Designing a minibinder against ribosomal protein bS6

The target was bacterial bS6, a protein of the small ribosomal subunit: MNIYEMMFILDPELGKEEQEKLLSRLDMIVKRGEGETFRLDDLGNRQLAYKINKKARGHYFLGYIEGPGAMLSEIEHFLRIDENVLRFILVKQDEKATREDFLKAKAEEKPAAEAAVVEEKPAEAEASVEKTEEEAAE

The starting design was a minibinder of 63 residues: GPVEIVPANFEFDEDDREMYALLAARFRSQPKRKSARARFGGHDYYAEFDKEERKLHVYRLEQ

Structure prediction before any mutation:
Amino acid sequence: MNIYEMMFILDPELGKEEQEKLLSRLDMIVKRGEGETFRLDDLGNRQLAYKINKKARGHYFLGYIEGPGAMLSEIEHFLRIDENVLRFILVKQDEKATREDFLKAKAEEKPAAEAAVVEEKPAEAEASVEKTEEEAAE
Amino acid sequence: GPVEIVPANFEFDEDDREMYALLAARFRSQPKRKSARARFGGHDYYAEFDKEERKLHVYRLEQ
């Protein structure tokens, strides 16, 4: 049994219902391969690092799955064929990693990140946006 | 900082540019990660991070 990060990018114009159907089918395929999706983060609409078919944006997801390596072929097939999936990558985790390592990290990150982001993000976002354009412009 | 992608044993595929960026981002977000095995573009890859030069050496594995 192995743990994989499954990151994929969906068409940003995909409707919410179609998105939910896609995610549900992906989860079913993971289960069919004797795996389990134990974490799925919706990272939101983001600008692509490089344009894909002249699209500049995508809807990013980060999933974590546990299962036998044999499960990957059907997952890859689905993600490759579905027209709404722009790109995907599957990253194998360390052999000693457990799902608790990723569930524990999320819980710790969420409380500390919320506190740090609140302190840094309001000041950082406010300072960089406002000071770059309006304050420098005189 | 930026992580440079170095394809060690294959030709850089322009259609996979976003996946190379995604792979580099996983190393950037997990600073203790030294290597990874990844699948994208119909191929199996092995990547090693050289933190001194900030280079990610990527190898395409045989199928």

The site lay largely on the target's beta sheet. Its nonpolar middle included Met7, Ile9, Ile89 and Val91, with Glu5, Tyr60, Tyr64, Glu76 and Arg87 around them and a loop carrying Leu48, Ala49, Tyr50 and Ile52 to one side. The binder laid its first helix across this surface, while its second strand made backbone hydrogen bonds to the target's Leu90 and Lys92. Each variant was built from the current lead, meaning the best design so far, and compared with it. All structures here were computed rather than measured, as was every verdict on whether binding rose, fell or held steady.

Changing the binder's phenylalanine 40 to tyrosine was disfavored by the calculation. Phe40, in the second strand, had packed against the target's Ile89, and the variant could not be placed on the target with confidence. Tyrosine adds only a hydroxyl to the ring, which suggests that this nonpolar spot had little tolerance for extra length or polarity.

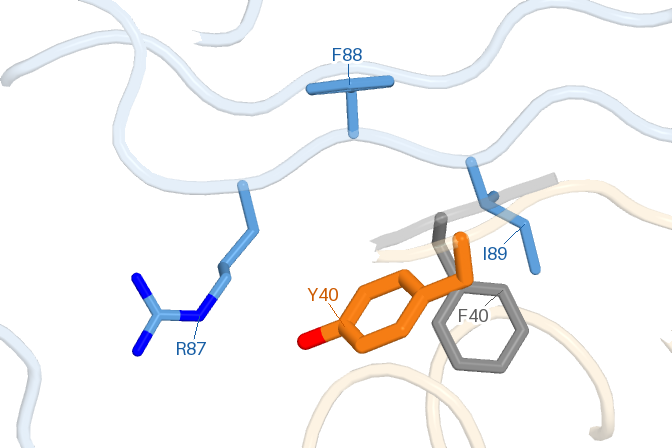
Phenylalanine 40 to tyrosine beside the target's Arg87, Phe88 and Ile89, with the old side chain in gray, the new one in orange and target residues in blue. Each close-up shows one of several predicted models, with close polar atoms joined by dashes; a bond that most other predictions lack is treated as absent in the text.

The calculation disfavored alanine 36 to leucine. On the same binder strand, Ala36 had only grazed the target's Val91 and Lys92. A larger side chain can extend such a contact, but no reliable binding arrangement emerged, perhaps because leucine crowded the place where the two strands met.

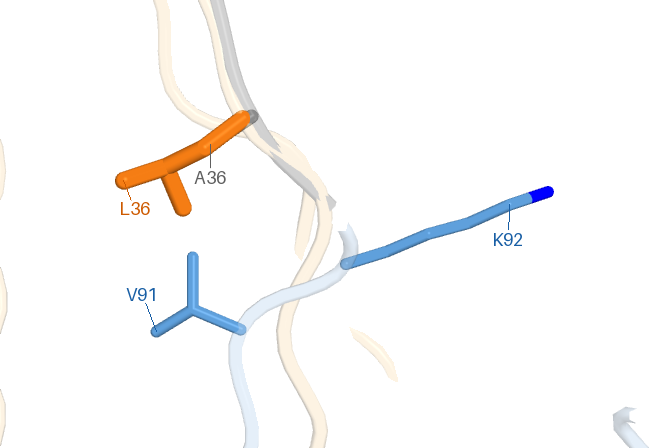
Alanine 36 to leucine near the target's Val91 and Lys92, with the variant laid onto the earlier design's pose.

Leucine 22 to lysine, together with glycine 42 to glutamate, left predicted binding about the same. The binder's helical Leu22 had rested on the target's Met7, Tyr60 and Ile89, while Gly42, in a loop, had brushed the target's Arg80. Neither new side chain kept a steady contact, and the binder adopted a different pose. The tie therefore said little about whether lysine suited the original nonpolar patch, and the starting design remained the current lead.

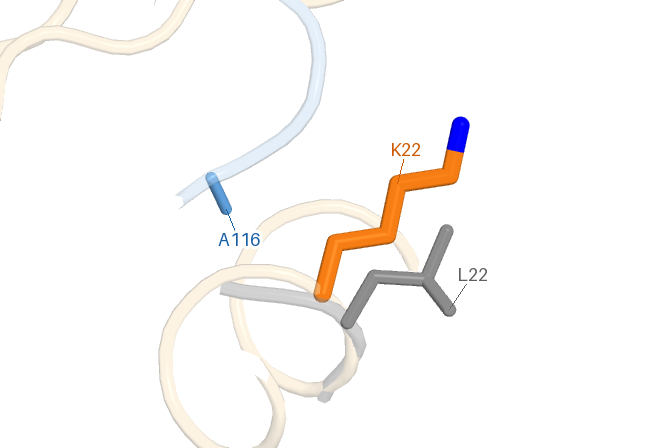
Leucine 22 to lysine near the target's Ala116, with the old binder laid onto the new pose.

A variant combining leucine 22 to methionine and arginine 26 to lysine was disfavored. The binder's Arg26, one helical turn beyond Leu22, had formed a salt bridge with the target's Glu5, hydrogen bonded to its Tyr64 and packed on its Met7 and Leu62. The new complex was too uncertain to interpret. Lysine keeps the charge but lacks arginine's broad hydrogen-bonding head, and methionine is more flexible than leucine, so either could have been responsible.

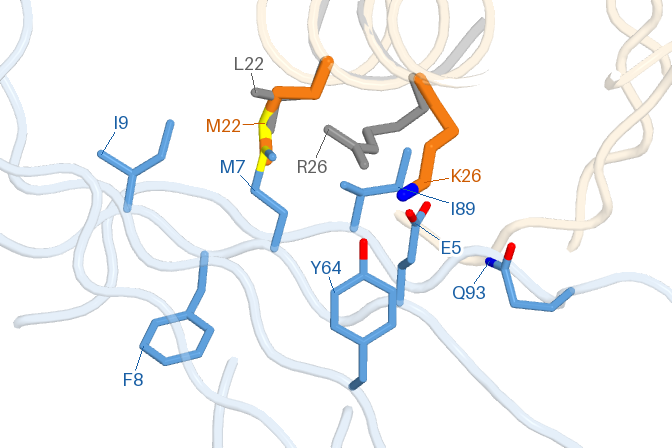
Leucine 22 to methionine and arginine 26 to lysine, laid onto the earlier design's pose, with target residues including Glu5, Met7, Tyr64 and Ile89.

Alanine 36 to proline was disfavored by the calculation. The light contact with the target's Val91 and Lys92 gave way to an uncertain placement of the binder. Proline restricts the backbone and has no amide hydrogen, so it may have distorted the strand just ahead of the binder's Arg37, which paired with Lys92.

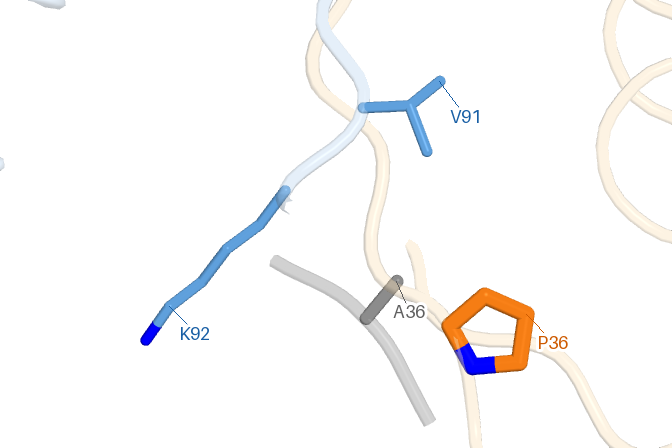
Alanine 36 to proline beside the target's Val91 and Lys92.

When glutamate 18 to leucine was paired with alanine 36 to aspartate, the calculation disfavored the result. The binder's Glu18 had reached from the helix to pack among the target's Ile9, Leu48, Ala49 and Ile52, hydrogen bonding to Tyr60 and the backbone of Ala49. Leucine cannot make those bonds, and aspartate put a charge near the target's Val91. No dependable pose was found, and the two effects could not be separated.

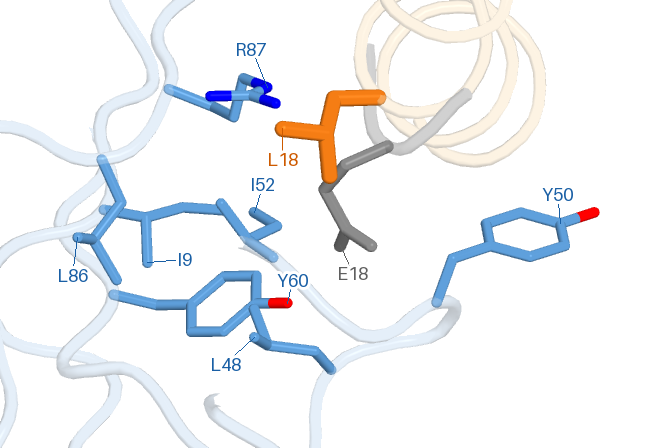
Glutamate 18 to leucine, laid onto the earlier design's pose, with target residues including Ile9, Leu48, Ile52 and Tyr60.

Phenylalanine 40 to leucine was strongly favored by the calculation. Leu40 still packed on the target's Ile89, but the pose shifted, bringing the binder's Met19 against the target's Phe88 and the binder's Arg39 against the target's Leu90. Set beside the tyrosine result, this suggested that a smaller nonpolar side chain let both helix and strand settle more closely. This variant became the current lead.

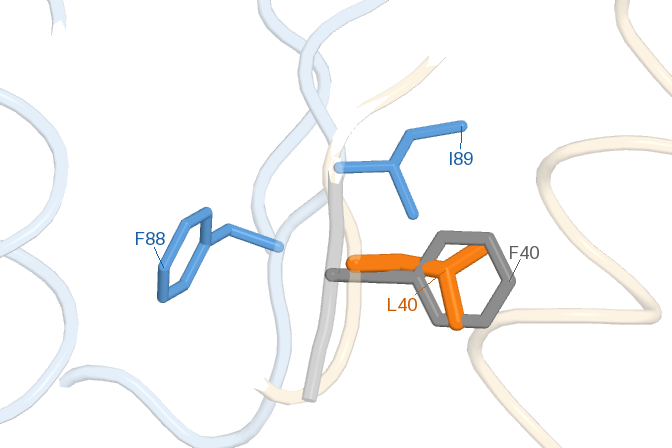
Phenylalanine 40 to leucine beside the target's Phe88 and Ile89, with the old binder laid onto the new pose.

Arginine 17 to aspartate with alanine 25 to glycine was heavily disfavored. In the binder's helix, Arg17 had lain against the target's Tyr50, and Ala25 had made only glancing contact with the target's Val118. The variant had no trustworthy pose. Aspartate is short and poorly suited to covering an aromatic ring, while glycine tends to destabilize helices, and either or both may have mattered.

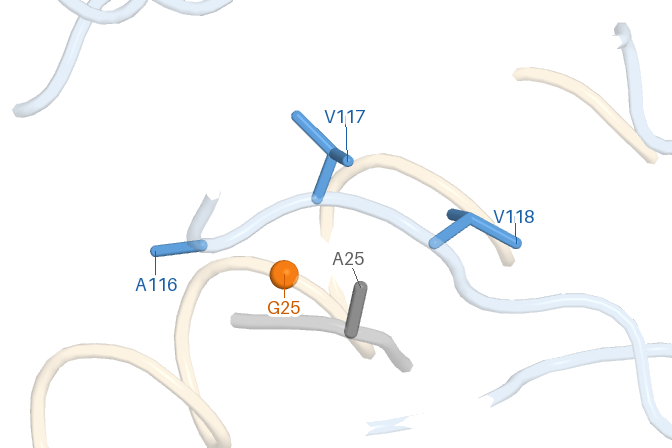
Alanine 25 to glycine near the target's Ala116, Val117 and Val118, with the variant laid onto the earlier design's pose.

The calculation favored glutamine 30 to arginine. In the loop after the binder's helix, Gln30 had hydrogen bonded to the target's Glu5. Arg30 instead packed on the target's Phe102, and a shift in pose brought the binder's Ser29 against the target's Glu109. A long, positive side chain plausibly suited a region offering both an aromatic ring and acidic groups. The substitution joined Leu40 in the current lead.

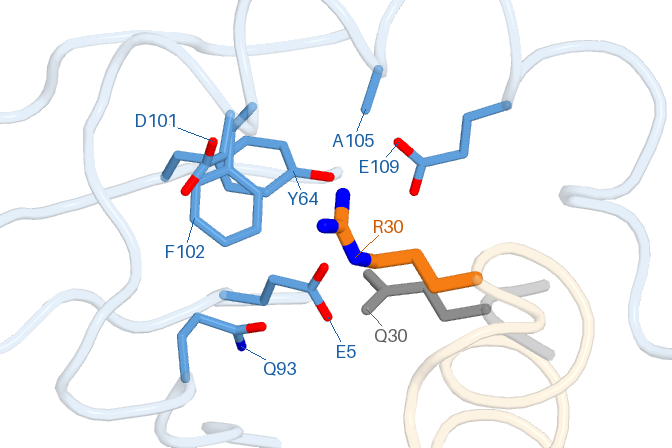
Glutamine 30 to arginine, with target residues including Glu5, Tyr64, Phe102 and Glu109.

Arginine 33 to leucine plus arginine 37 to asparagine was strongly disfavored. The binder's loop residue Arg33 had made a salt bridge with the target's Glu5 and a hydrogen bond to its Gln93, neither of which leucine can supply. The binder's Arg37 had bonded to the target's Lys92 through the backbone, which asparagine could in principle preserve, although it is less at home in a strand. With no convincing complex, the cause remained unassigned.

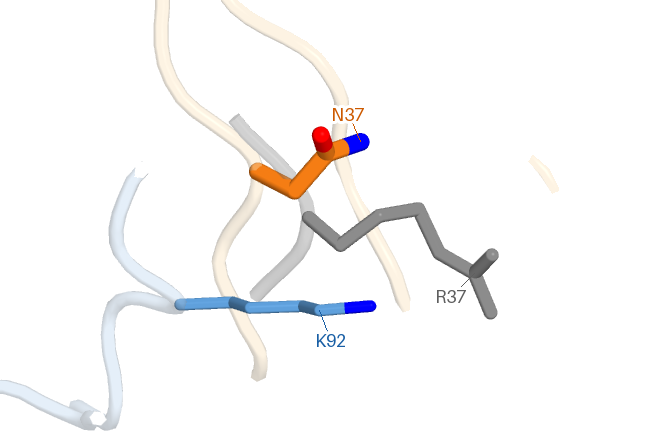
Arginine 37 to asparagine beside the target's Lys92.

Glutamate 18 to methionine was disfavored by a wide margin, and the binder's position became uncertain. Methionine is long and nonpolar, seemingly a fair match for the target's Ile9, Leu48 and Ile52. It cannot, however, reproduce the carboxylate's hydrogen bonds to the target's Tyr60 and Ala49 backbone. Those bonds were probably central to this pocket, a reading consistent with the earlier variant carrying leucine there.

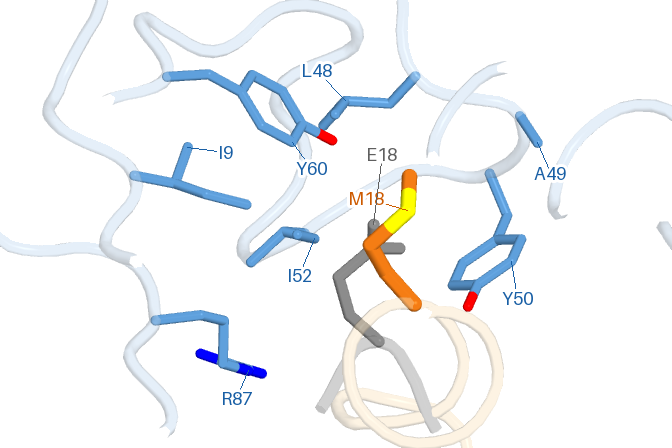
Glutamate 18 to methionine among target residues including Leu48, Ala49, Ile52 and Tyr60.

Tyrosine 20 to phenylalanine, made with glutamate 62 to proline, was favored by the calculation. Neither binder position, one in the helix and one near the chain's end, touched the target steadily before or after. The pose nevertheless shifted, and the binder's Asp15 and Asp16 gained salt bridges with the target's Arg87. The binder's Met19 took over packing on the target's Ile9 from Glu18 and Leu22, and Glu18 also stopped packing on Arg87. The effect appeared indirect, and the contacts did not show which substitution caused it. Both were carried into the current lead.

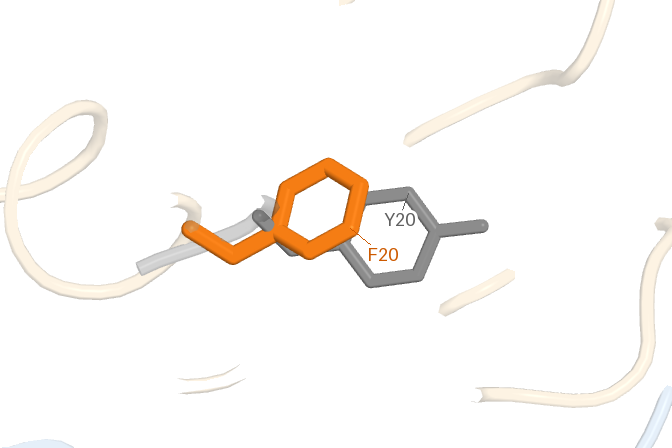
Tyrosine 20 to phenylalanine, with no target residue close enough to be drawn.

The calculation disfavored aspartate 15 to glycine. At the start of the binder's helix, Asp15 had bonded to the backbone of the target's Asn53 and held Arg87 through a salt bridge and a backbone hydrogen bond. Glycine kept only a faint contact with Arg87. In the shifted pose, the binder's Asp13 formed a salt bridge with that arginine and Arg30 packed on the target's Phe102, but packing against the target's Tyr50, Gln93 and Ala113 was lost. A neighboring acid apparently could not replace a well-positioned one.

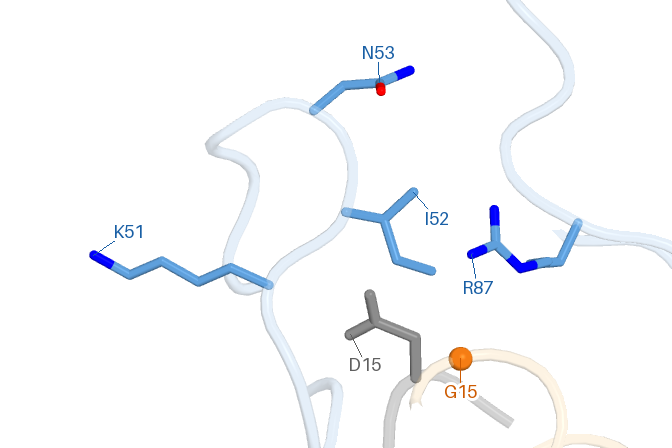
Aspartate 15 to glycine near the target's Lys51, Ile52, Asn53 and Arg87.

Arginine 33 to tyrosine was sharply disfavored. In the current lead, the binder's Arg33 had both packed on and hydrogen bonded to the target's Gln93. Tyrosine packed on Gln93 and Asp94 without that bond, and as the pose moved, the binder's Arg30 lost its salt bridge to the target's Glu109. A rigid, neutral ring seemed a poor replacement for a flexible cation on this acidic side of the site.

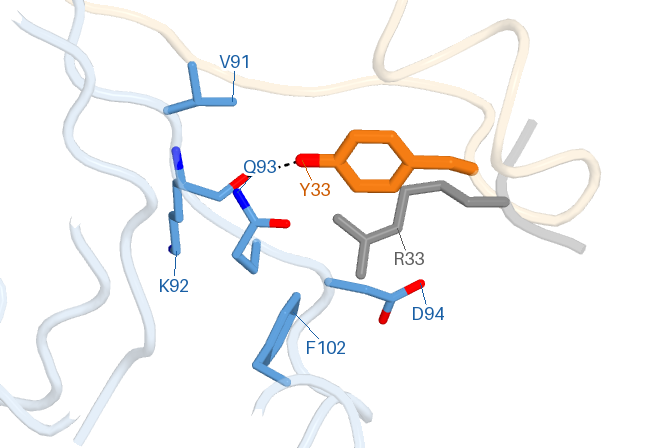
Arginine 33 to tyrosine, with target residues including Gln93, Asp94 and Phe102.

Combining aspartate 15 to glycine with arginine 33 to tyrosine was strongly disfavored by the calculation. Gly15 only skimmed the target's Ile52 and Arg87, whereas Tyr33 now hydrogen bonded to the target's Gln93 and packed on its Phe102. The shifted binder gained contacts through Asp13, Arg17 and Arg30, but its Ile5, Ala21 and Leu23 came away from the target's Val118, Tyr50 and Ile89, respectively. Each substitution had already been disfavored alone, and a hydrogen bond to Gln93 did not rescue the pair.

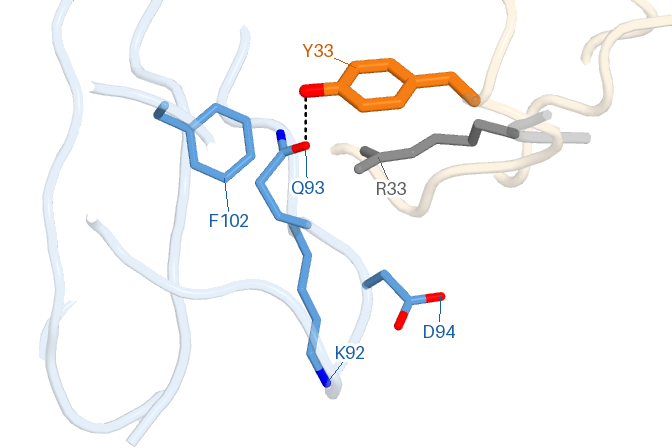
Arginine 33 to tyrosine in the combined variant, near the target's Lys92, Gln93, Asp94 and Phe102.

Shortening leucine 23 to alanine was disfavored. From the binder's helix, Leu23 had packed on the target's Ile89 and Val91. Alanine scarcely reached the target's Met7 and Ile89, and the binder's Arg33 also lost its packing on Gln93. The methyl group probably left the nonpolar middle of the interface underfilled.

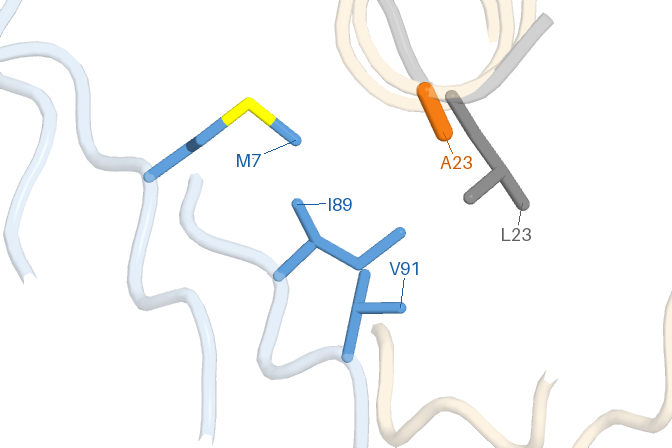
Leucine 23 to alanine beside the target's Met7, Ile89 and Val91.

The best design overall carried phenylalanine 40 to leucine, glutamine 30 to arginine, tyrosine 20 to phenylalanine and glutamate 62 to proline. The calculation favored it strongly over the start and modelled its interface with confidence. Its sequence was: GPVEIVPANFEFDEDDREMFALLAARFRSRPKRKSARARLGGHDYYAEFDKEERKLHVYRLPQ

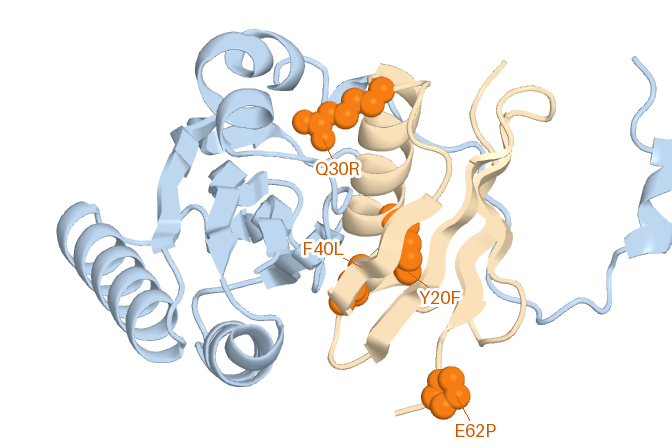
The whole final complex, with the target in pale blue, the binder in pale orange and the side chains that differ from the start as orange spheres.

For this target, the predictions favored a snug nonpolar center with well-placed polar groups around it. The binder's Met19, Leu22, Leu23, Ala38 and Leu40 covered the patch around the target's Met7, Ile9, Tyr60, Ile89 and Val91, with leucine preferred to an aromatic ring at position 40 and to alanine at 23. The binder's Arg37 and Arg39 paired backbones with the target's Lys92 and Leu90, and Arg39 added a salt bridge to Glu76.

At one end, the predictions favored acids on the binder, with Glu18 bonding to the target's Tyr60 and the backbone of Ala49 and Tyr50, and Asp15, accompanied by Asp16, meeting the target's Arg87. At the other, they favored arginines. In the best design Arg26 and Arg30 engaged the target's Glu5 and Tyr64, Arg30 also reached Glu109, and Arg33 held Gln93. The predictions argued against a nonpolar side chain at binder position 18, glycine at 15, tyrosine at 33 or 40, and leucine or proline in place of the small Ala36.